Side-chain replacements in a minibinder against an AraC/XylS-type protein

The target was an Actinomycetes protein containing an AraC/XylS-type helix-turn-helix domain. Its binding site combined a nonpolar helical surface, including valines, leucines and a methionine, with neighboring loops and several charged side chains. The starting binder had 67 residues and met this site with two helices. All structures and outcomes here are model predictions, and experiments might show different effects.

Target sequence: MHEVLDFDYGIDLTTAAGRTLLASVEFFVRELDRPGGLADMPIAREQYEAFVMTQLLHAGRHQHTDALLAPADPARSGRLRPVLDYMEQHADEPLTPQELARVGCMSVRTLHATFQQELGESPMNHLRRIRLDHVRAELLRCDPASTRVTDVALRWGFFHQSRFAQQYRERFGELPRETLRERAG

Starting binder: SDDDDERLLRRLEHVIELFGRMKDKYLEEMRKSGDATPDDFESVANFFDNVEEQILAEMVKQHRRRS

The predicted pose of the binder on its target:
Amino acid sequence: MHEVLDFDYGIDLTTAAGRTLLASVEFFVRELDRPGGLADMPIAREQYEAFVMTQLLHAGRHQHTDALLAPADPARSGRLRPVLDYMEQHADEPLTPQELARVGCMSVRTLHATFQQELGESPMNHLRRIRLDHVRAELLRCDPASTRVTDVALRWGFFHQSRFAQQYRERFGELPRETLRERAG
Amino acid sequence: SDDDDERLLRRLEHVIELFGRMKDKYLEEMRKSGDATPDDFESVANFFDNVEEQILAEMVKQHRRRS
Repeated sequence: MHEVLDFDYGIDLTTAAGRTLLASVEFFVRELDRPGGLADMPIAREQYEAFVMTQLLHAGRHQHTDALLAPADPARSGRLRPVLDYMEQHADEPLTPQELARVGCMSVRTLHATFQQELGESPMNHLRRIRLDHVRAELLRCDPASTRVTDVALRWGFFHQSRFAQQYRERFGELPRETLRERAG
Repeated sequence: SDDDDERLLRRLEHVIELFGRMKDKYLEEMRKSGDATPDDFESVANFFDNVEEQILAEMVKQHRRRS
């Protein structure tokens, strides 16, 4: 009944399925905030979470099918340079796959496929690596007495603090707080 | 405004919690099936995490456009 999901690249949020997924998530979180909304209706909340899951899997299935059928196109190989430059210049801003695809003059689906072919990872995973490097550089130059790791992480787009700490440790071999504390010397 | 920023942050946290629950549920169903390899679990976890980040980024972008 449930298929093994094998999508490393996220979803093209500009497609009908992607837009429906985004809208369903936005509705869900808005109704959790609203008095008398989903927070007060646990059965309805569970049913809506299942709907969101269904939309997610539907959108991911379409993405997977297109990736398998897309041929390699040598004309696309030169298009990542502008995207990579844009990522570096705007790493501290909220970037979306749609904006990156527009910079590269391609669809979000093509952006993901091209990144996988040339770099072996998704565009947003690559951006995360750039951002982690920026966080470390900032922690190494900041005054430990006046710097909070959480504030630096948020500034660079890391909204999930425990996940950020894990990703940082995986990349640098130490926790962000350890990097900052060593500066205090 | 400060109220709008706090509402955004609360909603971002809701997205994180939603995707965490969906990911955990899907991975548990995969474990019960017994067919998945460690690479399969990693690929699925990455998929949920990547879509989560895409949605968080889009919500922040829309919020800034309104301000």

Residues belong to the binder unless assigned to the target. Each mutant was built on the running best, initially the starting binder, and compared with it.

1. The first mutant combined R7K and V15L in helix 1 with I55L and E58L in helix 2. R7 had grazed target D33, V15 had packed on target V25, I55 on target L21, L22 and V25, and E58 on target L22. With these replacements, the binder was predicted to underperform the running best by a wide margin, and they were dropped. No reliable bound arrangement emerged. Leucine branches differently from valine and isoleucine and may have fitted poorly around target V25, but no single cause could be assigned.

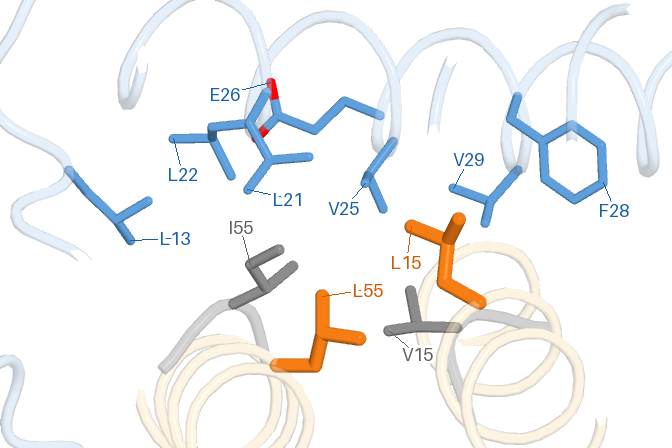
I55L and V15L laid onto the earlier design's pose near target L21, L22, V25 and V29, with old side chains gray, new ones orange and target residues blue. In every panel, a dashed line is a polar contact in that particular model; the description keeps to bonds found in a majority of the models.

2. The next replacements were R7L, L18D, M59R and V60I. L18 had rested on target V25, F28 and E49, and V60 on target P94 and F159, while R7 and M59 had made only marginal contact. Against the target, the set made for a far worse predicted binder and was discarded. Again the model could not place the binder with confidence. L18D was a reasonable suspect, since it put a negative charge beside nonpolar side chains and a glutamate.

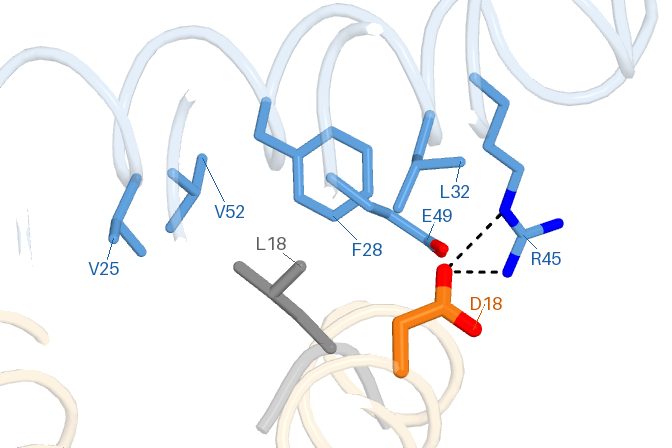
L18D with target V25, F28, R45 and E49.

3. G20D added a side chain in helix 1 where glycine had made no steady contact. Predicted binding improved, and this mutant became the running best. D20 only brushed target H160 and R163, while F47 lost contact with target F7 and V51 with target G10. Attraction to the arginine, or a steadier helix without glycine, may have helped, though the contacts alone did not explain the gain.

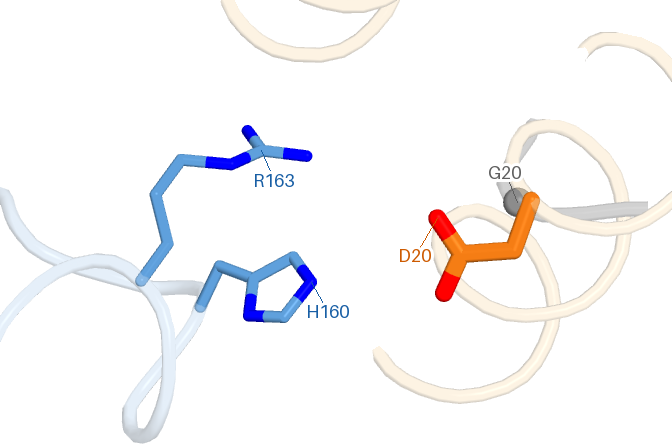
G20D with target H160 and R163.

4. M22L was paired with D49E. M22 had packed on target V52 and M53, and D49 had formed a salt bridge with target R163. The model suggested that this mutant plausibly bound about as well as the running best, which was retained. L22 lay against target E49 and M53. The binder's E49 still touched target R163 but lost the salt bridge, while D20 gained one, so the exchanges may have balanced.

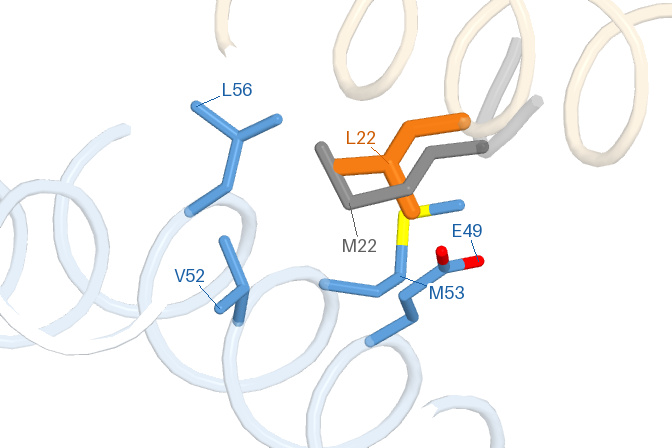
M22L with target E49, V52, M53 and L56.

5. N50D and V51T altered neighbors in helix 2. N50 had hydrogen-bonded to the backbone of target D8, and V51 had packed on target I11 and L56. With both in place, the binder was predicted to outperform the running best, and both were carried forward. D50 hydrogen-bonded to target H112 and packed on target M124. T51 kept valine's packing and added a hydrogen bond to the backbone of target I11. Threonine resembles valine in shape but carries a hydroxyl, which probably suited this boundary between nonpolar surface and exposed backbone. D20 also bridged to target R163, and neither replacement could be credited alone.

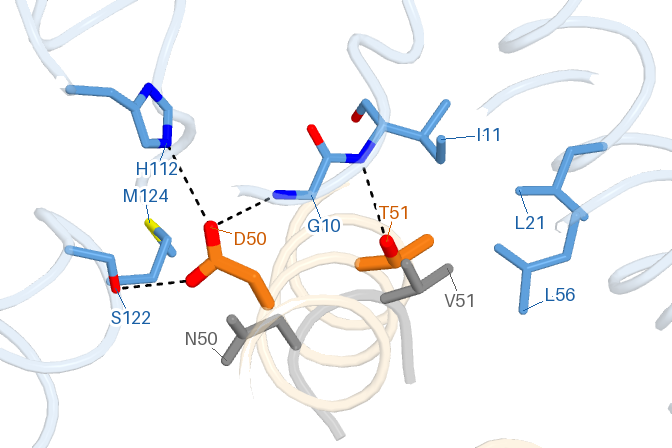
N50D and V51T with target G10, I11, L56, H112 and M124.

6. This mutant carried R10H, V15T, M22Q and E53H. R10 had formed a salt bridge with target D33, V15 had packed on target V25, M22 on target V52 and M53, and E53 on target M124. Together the replacements made for a worse binder in the prediction and were not kept. H10 and T15 scarcely reached the target, Q22 retained only target M53, and H53 stayed on target M124. R11 also lost its bridge to target D33. Losing both charge pairs while making nonpolar contacts polar probably contributed.

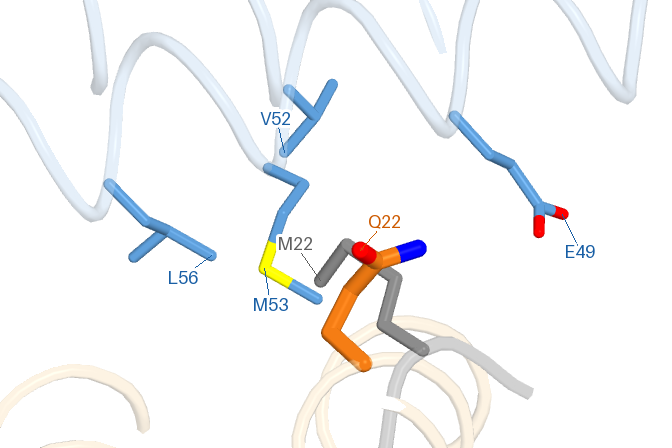
M22Q with target E49, V52, M53 and L56.

7. R11S shortened a helix 1 residue that had packed on target V29 and R30 and bridged to target D33. Predicted binding was essentially unchanged, and the running best stood. Serine made only glancing contact with target V29 and D33. The arginine therefore seemed dispensable, perhaps because R10 could still pair with target D33.

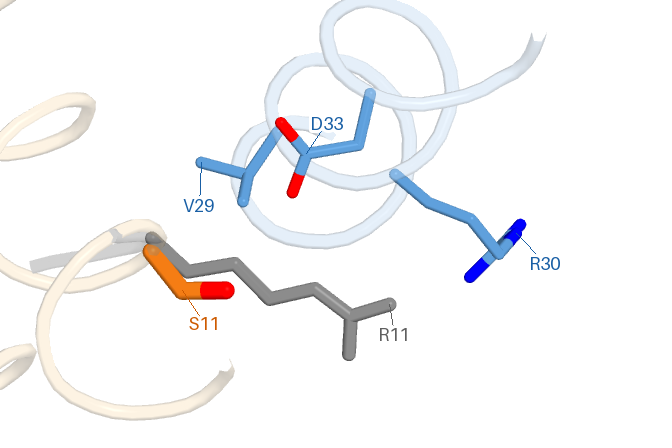
R11S with target V29, R30 and D33.

8. E52D shortened a helix 2 residue that had formed a salt bridge with target R163. By the model's estimate, the mutant plausibly bound about as well as before, and it was not adopted. D52 preserved the bridge, suggesting that charge mattered more than length here. Elsewhere, new bridges to target R128 accompanied lost packing on target F159.

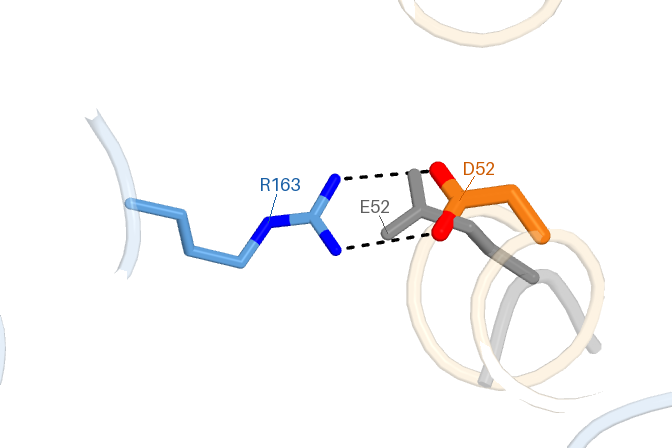
E52D with target R163.

9. H14G, Y26Q, Q54N and Q62K spanned both helices. H14 had packed on target V29 and L32, and Y26 on target L57. Q54 had hydrogen-bonded to the backbone of target I11 and packed on target L13 and P97, while Q62 had grazed target L22 and E26. With these replacements, the binder was predicted to outperform the running best and took its place. N54 kept glutamine's contacts, G14 and Q26 made little contact, and K62 formed a salt bridge with target E26. V15 gained packing on target V29, and E58 on target L22. The new charge pair and added packing were possible reasons, but no replacement was tested separately.

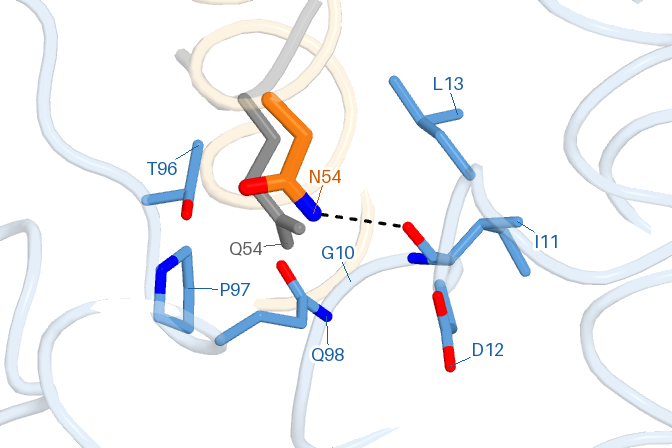
Q54N with target I11, L13 and P97.

10. The next set was L12F, L18P, M22I and E53M. L12 had packed on target F159, L18 on target V25, F28 and E49, M22 on target V52 and M53, and E53 on target M124. Against the target, it made for a far worse predicted binder and was set aside. F12, I22 and M53 kept or extended the old contacts, but P18 lost target V25. Proline cannot donate a backbone hydrogen bond and may have distorted helix 1, although its effect was not isolated.

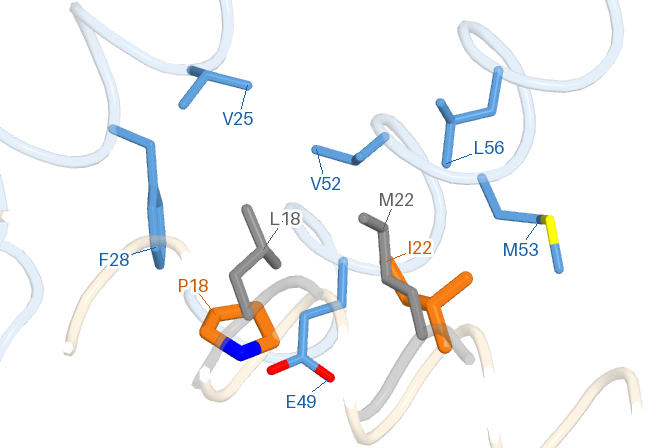
M22I and L18P with target V25, F28, E49, V52 and M53.

11. R11Q, M22L, S43A and E53D came together. R11 had bridged to target D33, M22 had packed on target V52 and M53, S43 had hydrogen-bonded to target D8, and E53 had touched target M124. Computed binding was about level with the running best, which remained in place. Q11 and A43 lost those polar interactions but packed on target V29 and D8, respectively. L22 kept methionine's partners and added target E49, while D53 stayed on target M124. The preserved packing may have been sufficient.

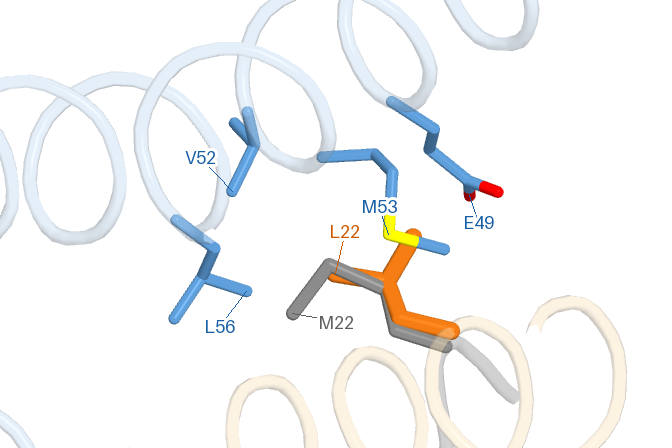
M22L with target E49, V52, M53 and L56.

12. V44A trimmed a helix 2 residue that had only skimmed target V4 and F7. The prediction was that binding plausibly stayed about the same, so valine was kept. A44 packed on target L5, and S43 lost its hydrogen bond to target D8. This peripheral position apparently needed little bulk.

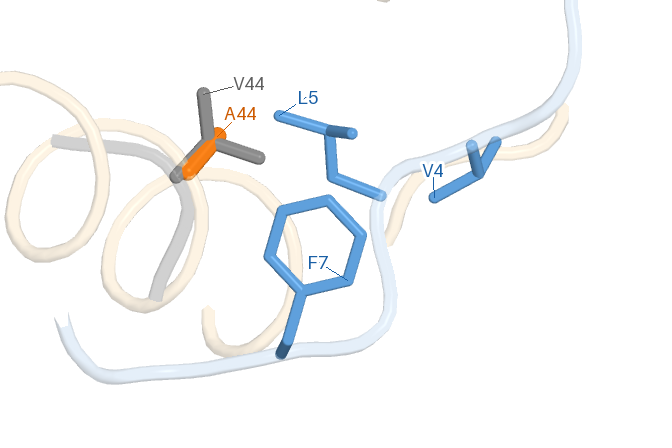
V44A with target V4, L5 and F7.

13. E53D was tested alone, shortening the glutamate that had packed on target M124. With it in place, the binder was predicted to underperform the running best, and it was dropped. D53 left target M124 for a salt bridge with target R163. Meanwhile, K23 sat near that like-charged arginine, I16 lost its packing on it, and E17 lost a hydrogen bond to target H160. This rearrangement may have outweighed the new bridge. Since mutant 11 had tolerated E53D, its cost seemed to depend on the accompanying residues.

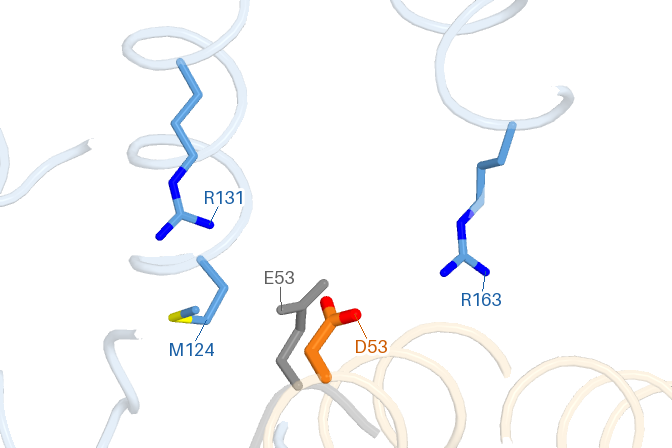
E53D with target M124, R131 and R163.

14. M22L was also tested alone, replacing the methionine on target V52 and M53. It made for an essentially unchanged predicted binder and was not carried forward. L22 packed on target E49 and M53, and F19 gained contact with target L56. As mutants 4 and 11 had suggested, leucine appeared to supply comparable nonpolar bulk.

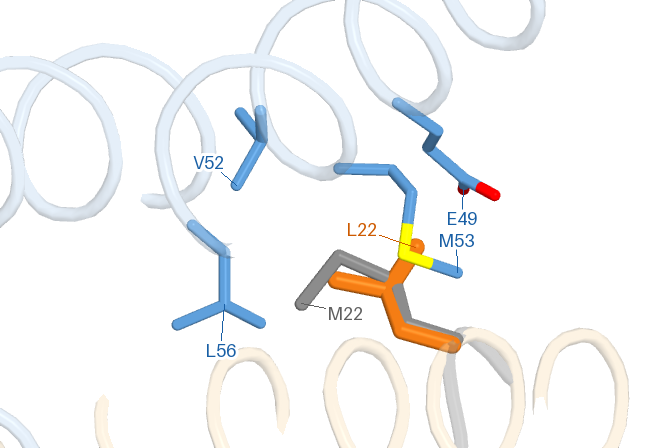
M22L with target E49, V52, M53 and L56.

15. L12V was combined with V44A. L12 had packed on target F159, and V44 had lightly touched target V4 and F7. Predicted binding weakened, and the running best was retained. V12 still reached target F159 and A44 packed on target L5, but L9, I16 and E17 lost contacts with target L154, R163 and H160, respectively. Because V44A alone had been neutral, L12V was the likelier cause, perhaps through a shift in how helix 1 sat.

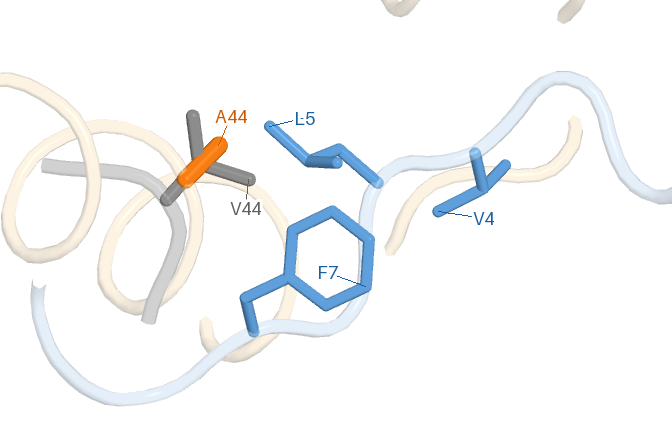
V44A with target V4, L5 and F7.

The best design overall was mutant 9, carrying H14G, G20D, Y26Q, N50D, V51T, Q54N and Q62K. It was predicted to bind far better than the starting binder, with a confidently modelled interface.

Final binder: SDDDDERLLRRLEGVIELFDRMKDKQLEEMRKSGDATPDDFESVANFFDDTEENILAEMVKKHRRRS

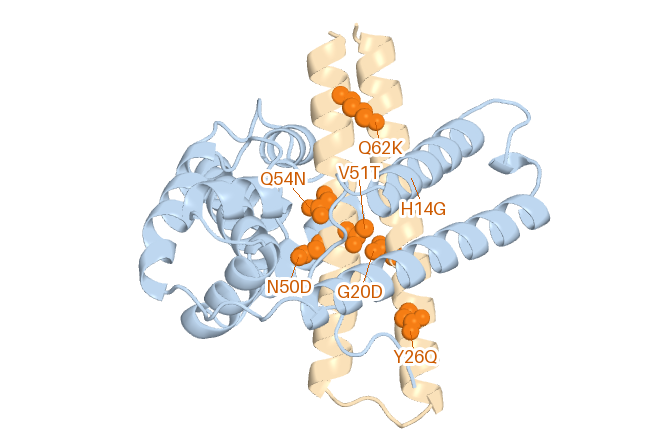
The whole final complex, with the target pale blue, the binder pale orange and side chains that differ from the start as orange spheres.

The predictions favored a nonpolar core: V15, L18 and I55 around target V25, methionine or leucine at 22 against target M53, F47 and F48 on target L56, and L12 and V60 on target F159. Beside it, they favored short polar side chains, with D50 at target H112 and T51 and N54 at the backbone of target I11. The favored charges complemented the target's: acids at 20 and 52 for target R163, R10 for target D33, and K62 for target E26. Positions 11 and 44 tolerated smaller residues. The predictions argued against aspartate or proline at 18, valine at 12, E53D on its own, and polar or reshaped side chains at 15, although most of these warnings came from combined replacements.